Residue replacements in a minibinder against a DUF4440 domain-containing protein

The target is a DUF4440 domain-containing protein from an Acidobacteriota bacterium.

Target sequence: MGASTAAMIRTARARDTGPPRNRISCLYTMAWMRSKGRPHDRNLMREDEQQIHMLFDAGDRALMAADIDALDRVFAEDYVQYDPAGQAFTKQEVLNNLRSGKTRYPVIVSTRREIRLFANFAIVHGSESDEVEAEGKRFAVRYLYMDVVCKRDGRWQIVGSQLVKPEDKEYS

Starting binder sequence: MTELERVRRSRREHEELAEEIEEYLAENGGNLGPDEISAIEKALRFLRRKIEVFEEQEEELERE

In silico complex, binder last:
């Protein structure tokens, strides 16, 4: 899932904390033990892929409805979005922009969603054709995205998004 | 939690994720196709860029 960046223009100022050995990521303990799995794990992988589709569908619906609580569940707490110009937006900045009503997304059409699942993380490449309302105008936007998605505590969440102009193929 | 502490946590979480993806690639790369390897490498580049942004933000917050 990629949100339009048309109204999310802000330079984020965020810093990391010093302590290194925070909690085990979704990949390190459980996913490592399963990364050598045989074909008999295909049912678990199909379930994970379906859960990721459902996550992205829920995100698209939440964006169109400006449903902040639903988006809060879709994005990881440490979520960051990068627009095509390289500006970073935190989870709270994305939610606040929607909460303020300055931008609406009356139409979101996912035109491609390619999931590459690797144990408890996934990389999703996709494209969207959206209609955006901002500053009293309604306009169409097309963009590509690459999302990093991770399963934490049994739940898939989007950890980061890189939005891409349609003509820039490096990230597609 | 202070903003500085929040940024530091985010950077380290992204560093840990990038390390796990690197380890996955190192141990499983022989079983991956070129498209899968390319996707992983792009995700790693994305994560390293996020880490750099967090580092820059930490430096600015520490000067305050």

All structures and outcomes below are computed predictions, which remain unverified by measurement.

1. The mutant E16→L/E56→D/E60→T is predicted to be harmless, so the starting design remains the baseline, the best design so far, on which each mutant is built. None of these binder glutamates, one in helix 1 and two in helix 2, has a steady contact with the target. The mutant cannot be placed with confidence, which leaves its own contacts unknown.

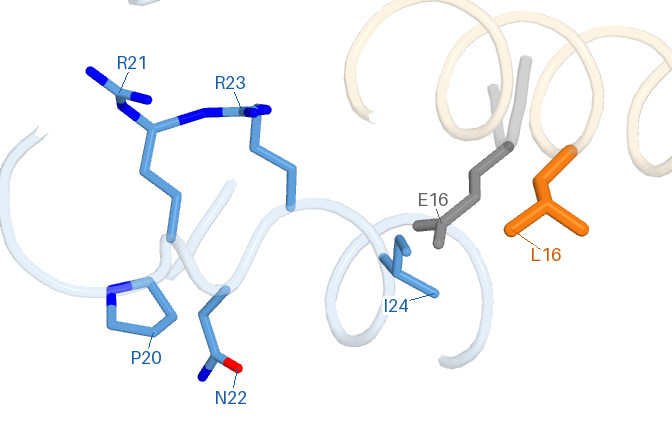
E16→L near target residues P20 to I24, with the old side chain gray, the new one orange and the target blue. Dashes in these pictures mark polar contacts in a single prediction; some don't hold up in repeat predictions, and the text doesn't count them.

2. With I21→T/D35→Y/E64→Q, the modelled interaction gets weaker, and the baseline stays. Binder I21, in helix 1, rests against target F121, whereas D35 only grazes target R116 and E64 is free. A small, polar threonine may cover the aromatic ring poorly, though no reliable pose confirms this.

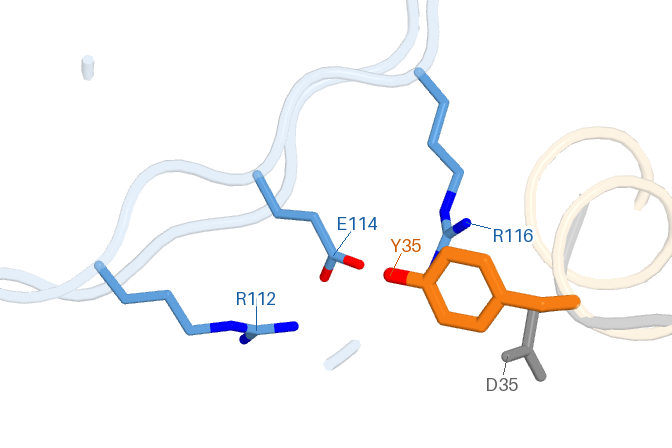
D35→Y, overlaid on the earlier pose, near target R112, E114 and R116.

3. E13→K/I40→T is inferior by the score and is dropped. Lysine should relieve the repulsion between binder E13 and target D78, but I40, in helix 2, gives up a hydrophobic side chain that lies on target F118 and I123. That loss may outweigh any gain; the mutant's placement is too uncertain to tell.

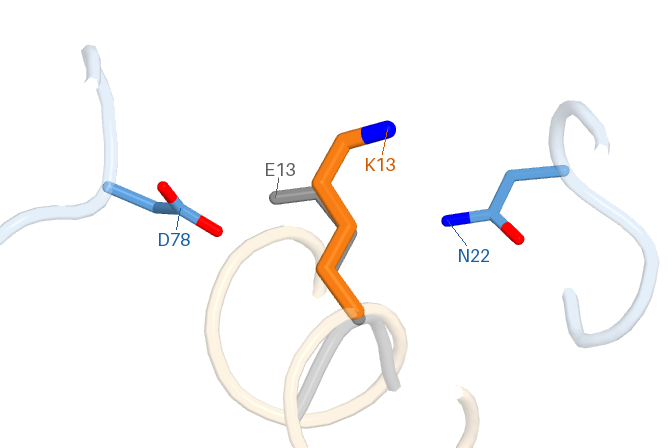
E13→K, overlaid on the earlier pose, near target N22 and D78.

4. E20→R/F46→Y is predicted to be harmful and is not kept. In the baseline, binder E20 hydrogen-bonds to target S25, and F46, in helix 2, lies across the target's strands at Y82, M146, V148 and G160 to Q162. Either the reversed charge or the added hydroxyl could be responsible, and no dependable pose distinguishes them.

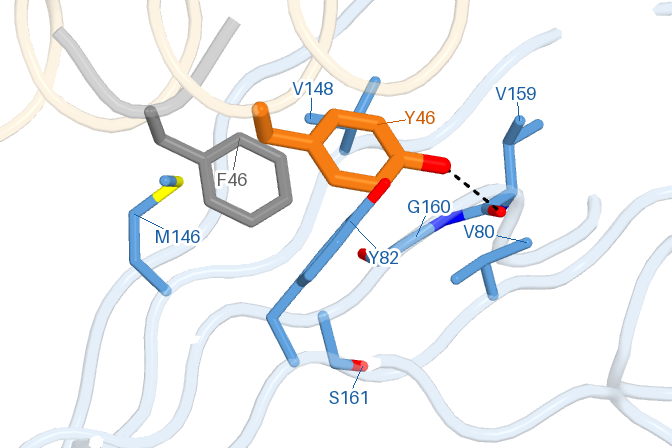
F46→Y among target V80, Y82, M146, V148 and V159 to S161.

5. The modelled interaction weakens with A43→E/E56→M/E62→V, leaving the baseline in place. Only binder A43 has a steady contact, with target I123. Although the new pose is unresolved, a long, charged side chain would plausibly fit badly against this hydrophobic strand residue.

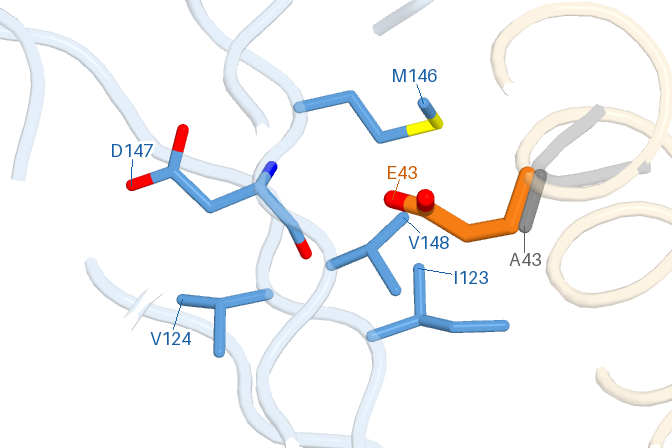
A43→E, overlaid on the earlier pose, near target I123, M146 and V148.

6. F46→Y/E58→Y also scores as inferior and is discarded without a trustworthy pose. Binder E58 has no lasting target contact, so suspicion falls on the replacement shared with mutant 4. The surface around target M146 and G160 may lack room for tyrosine's hydroxyl, although that replacement is not tested alone.

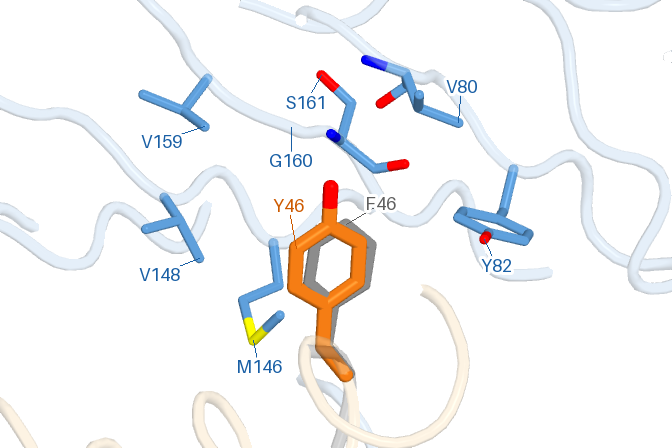
F46→Y, overlaid on the earlier pose, near target Y82, M146, V148 and G160.

7. For E3→I/E20→I/E60→D the prediction is harmful, and the baseline is retained. Binder E3 and E60 make no steady contact, but isoleucine cannot reproduce the hydrogen bond from E20 to target S25. With mutant 4, this tentatively favors glutamate here, though neither mutant is placed reliably.

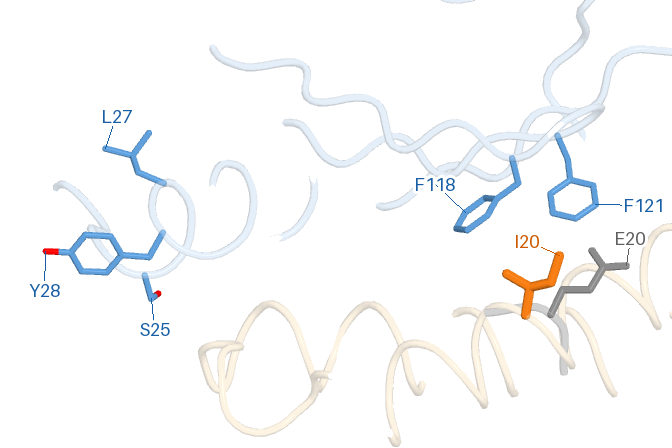
E20→I near target S25, L27, Y28, F118 and F121.

8. L4→V/A43→V/R49→M gives a weaker modelled interaction and is set aside. Binder L4 is not in steady contact, A43 sits on target I123, and R49 hydrogen-bonds to the backbone of target G86. Methionine cannot donate that bond, and valine is bulkier than alanine and less suited to a helix. With the pose uncertain, either explanation is possible.

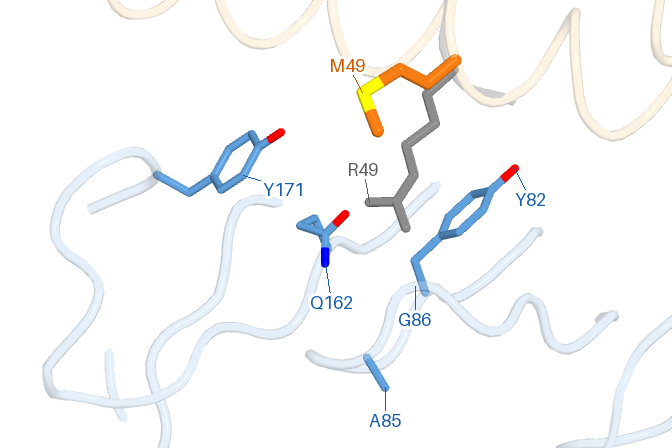
R49→M, overlaid on the earlier pose, near target Y82, G86 and Q162.

9. E13→M/K42→Q/F46→L is far superior by the score and becomes the baseline. Where binder E13 faced a like charge, neutral M13 now nestles against target E77, D78 and R152. Q42 hydrogen-bonds to target H125, replacing a lysine that only brushed the surface. L46 retains target Y82, M146, G160 and S161 while releasing V148 and Q162. The binder also shifts, so that its R9 forms a salt bridge with target E77, L17 reaches target C150, and R49 makes a backbone hydrogen bond with target Y82. Less repulsion and a smaller residue at 46 may together let the helices settle, but no single replacement can be credited.

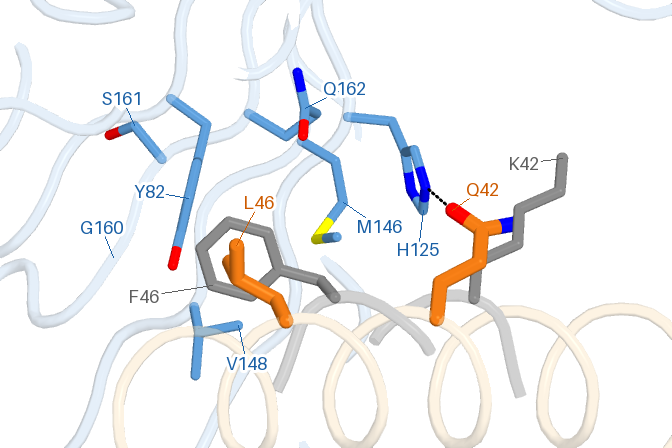
F46→L and K42→Q with target Y82, H125, M146, V148 and G160 to Q162.

10. With A39→Y/A43→T, the modelled interaction gets much weaker, no convincing pose remains, and the pair is rejected. Both binder alanines lie against target I123. Every mutant that enlarges position 43, whether to glutamate, valine or threonine, scores lower, suggesting that helix 2 needs to approach this strand closely. The bulky tyrosine may add to the crowding.

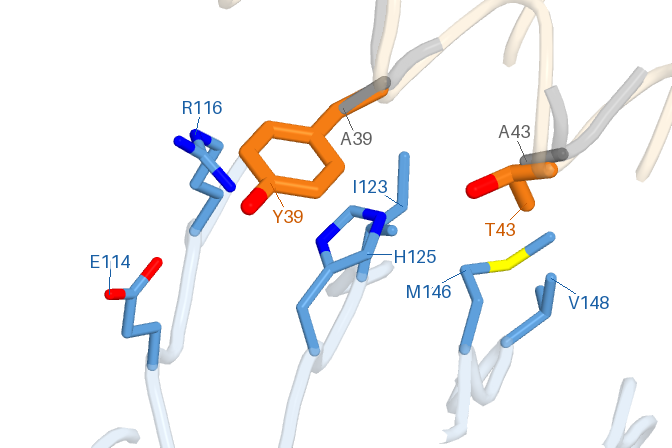
A39→Y and A43→T, overlaid on the earlier pose, near target R116, I123, H125 and V148.

11. H14→T/E62→R is predicted to be very helpful and is adopted as the baseline. In helix 1, T14 preserves histidine's hydrogen bond to target D78 without the ring's packing, while position 62 remains out of contact. Binder M13 gains a backbone hydrogen bond with target R152, A43 reaches target V148, and K50 bonds to the backbone of target D78 while ceasing to pack on Y82 and G160. The compact threonine may allow a better fit around D78, though a contribution from R62 cannot be excluded.

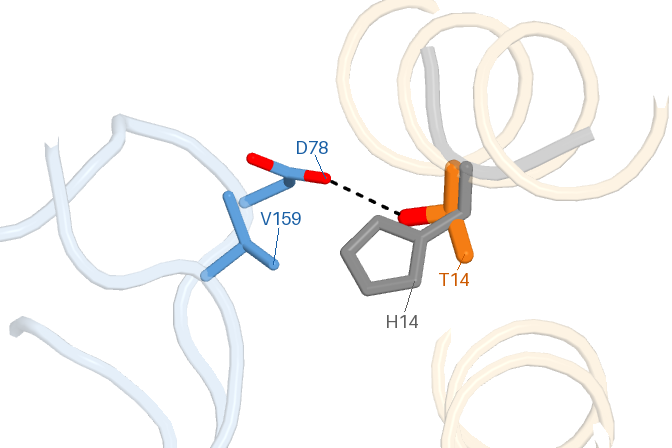
H14→T beside target D78 and V159.

12. Y24→L/K50→L/F54→L is markedly inferior by the score and is abandoned, with no credible pose. In the baseline, binder Y24 covers target F118, A119 and F121, and F54 covers target D78 and V80. K50 forms a salt bridge with target D78 and hydrogen-bonds to the backbone of D78 and V159. Leucine offers neither those polar bonds nor a broad aromatic face, so any of the replacements could contribute.

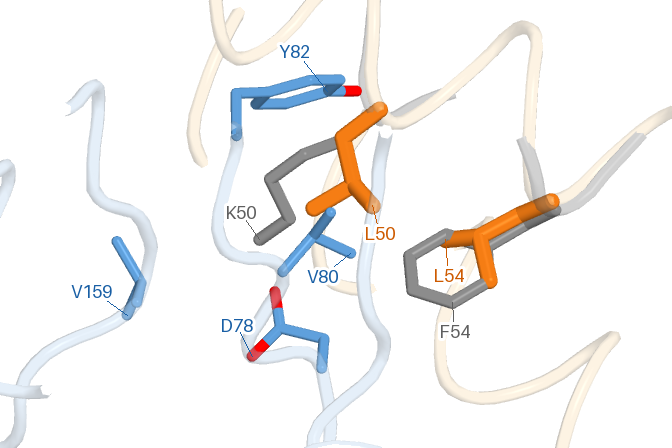
K50→L and F54→L, overlaid on the earlier pose, near target D78, V80, Y82 and V159.

13. S10→N/R49→K/F54→Y is harmless in the prediction, and the baseline stands. Binder N10 stays against target D78 and adds a hydrogen bond to the backbone of E77. K49 reproduces arginine's contacts with target Y82 and Q162. Y54 keeps the ring on target D78 and V80 and bonds to the D78 backbone. The extra bonds bring no evident gain, perhaps because they merely replace bonds to water.

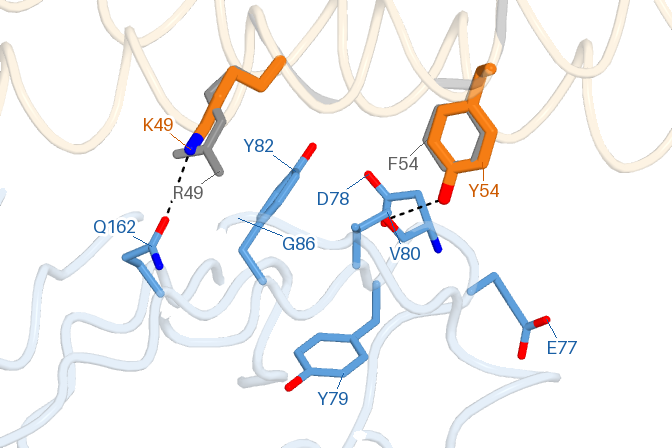
F54→Y and R49→K with target E77 to V80, Y82, G86 and Q162.

14. The modelled interaction is essentially unchanged by S10→Y/R49→D, which is not carried forward. Binder Y10 extends its packing from target D78 to E77. D49 loses the hydrogen bond to target Q162 but keeps its contacts with Y82. As the pose moves, binder M13 loses target E77 and its backbone bond with R152. A positive charge at 49 thus appears dispensable, unless Y10 compensates.

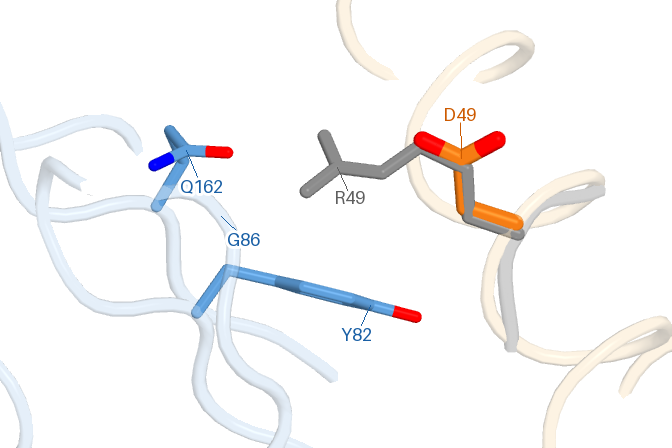
R49→D near target Y82, G86 and Q162.

15. S10→N/L32→M scores level with the baseline, which is kept. Binder N10 again bonds to the backbone of target E77, and M32, in the loop between the helices, settles on target F118, which leucine scarcely reaches. The pose shifts and binder M13 slips off target E77, possibly offsetting these additions.

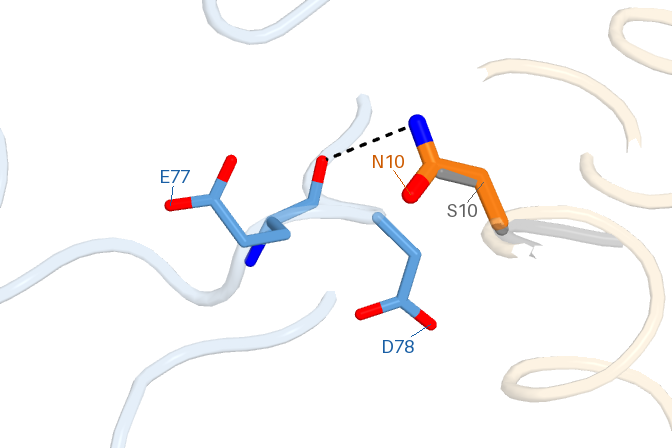
S10→N beside target E77 and D78.

16. R9→V/F54→H is predicted to be harmful and is discarded. Binder V9 cannot maintain arginine's salt bridge or packing with target E77, and H54 hardly reaches target D78 and V80. Binder K50 also loses its bond to the backbone of target V159. The smaller, more polar ring may support this part of helix 2 less well, although the lost salt bridge could also matter.

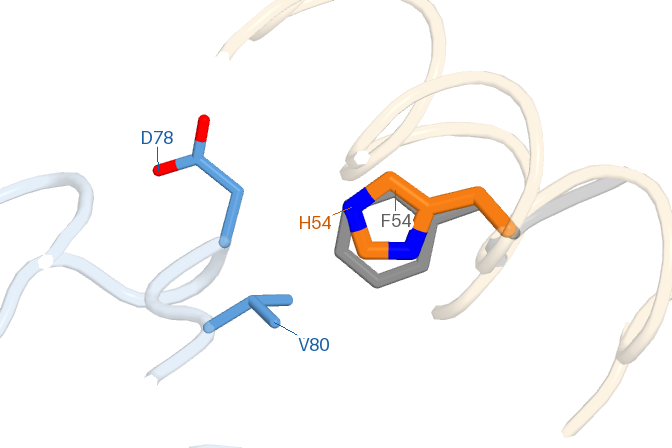
F54→H beside target D78 and V80.

17. R9→K/L32→F leaves the modelled interaction about as strong as before, so the baseline holds. Binder K9 preserves the salt bridge to target E77 without arginine's packing, and F32 rests on target F118. As with methionine, fuller contact from this loop position yields no apparent benefit.

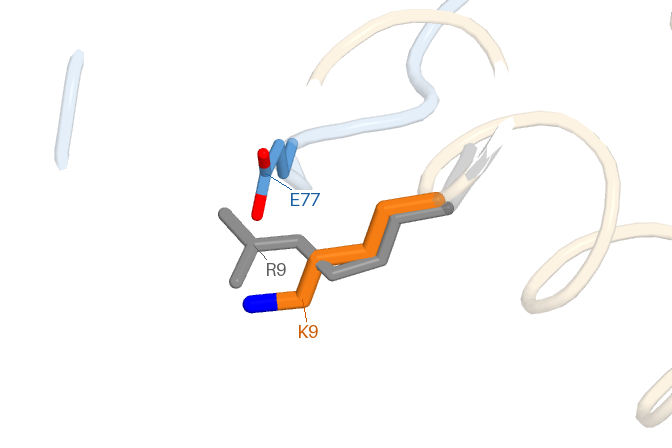
R9→K beside target E77.

18. R9→N/E36→S/Q42→D is predicted to be harmless but is not adopted. Binder N9 loses target E77, D42 exchanges the hydrogen bond to target H125 for a glancing contact with M146, and S36 touches target F118 as glutamate does. In the shifted pose, binder L46 gains target Q162. Both lost polar bonds seem expendable, which points toward F54→H as the likelier cause of the decline in mutant 16.

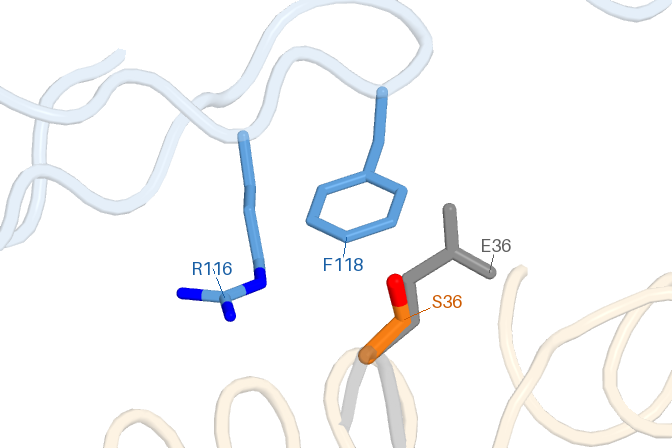
E36→S near target R116 and F118, with the old binder overlaid on the new pose.

19. Q42→N/L46→N is neither superior nor inferior by the score, and the baseline remains. The shorter binder N42 loses target H125 and only skims M146. N46 lies on target M146 and V148, giving up Y82, G160 and S161. The contacts do not explain this tolerance, but modest size may matter more than hydrophobicity at 46.

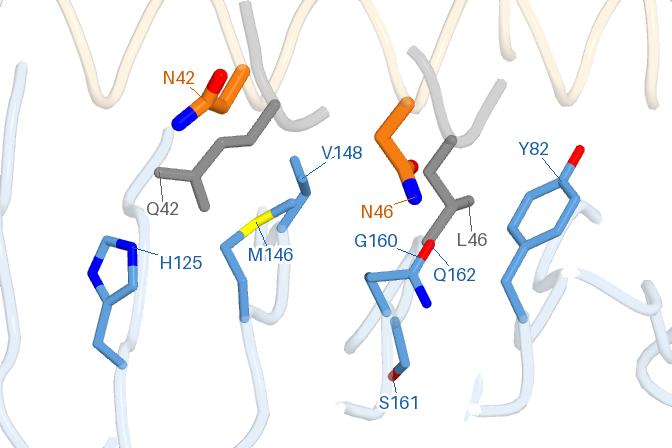
L46→N and Q42→N with target Y82, H125, M146, V148 and G160 to Q162.

The best design overall is mutant 11, which carries E13→M/H14→T/K42→Q/F46→L/E62→R. It is far superior to the start by the score, and its interface is predicted with confidence.

Final binder sequence: MTELERVRRSRRMTEELAEEIEEYLAENGGNLGPDEISAIEQALRLLRRKIEVFEEQEEELRRE

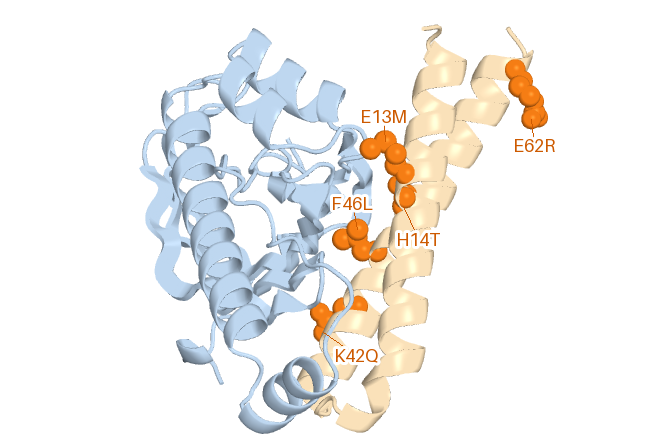
The final complex, with the target pale blue, the binder pale orange and side chains that differ from the start as orange spheres.

The predictions favor a binder that covers the target's hydrophobic strands while complementing its acidic E77–D78 loop. At that loop, they favor neutral methionine at binder position 13, a small hydrogen-bonding residue at 14, lysine at 50, and phenylalanine or tyrosine at 54, which also covers target V80. On the strands, they favor hydrophobic or aromatic binder residues at 17, 21, 24 and 40, against target C150, F121, F118 and I123. Alanines suit binder positions 39 and 43 over target I123, a medium-sized residue such as leucine suits 46, and glutamate is worth retaining at 20, where it now bonds to target N120. Binder positions 9, 10, 32, 36, 42 and 49 appear more permissive.

Because every mutant combines replacements, the warnings are inferences. The predictions disfavor an acidic residue at binder position 13, added bulk at 39 and 43, tyrosine at 46, threonine at 21 or 40, histidine at 54, and the joint loss of Y24, K50 and F54.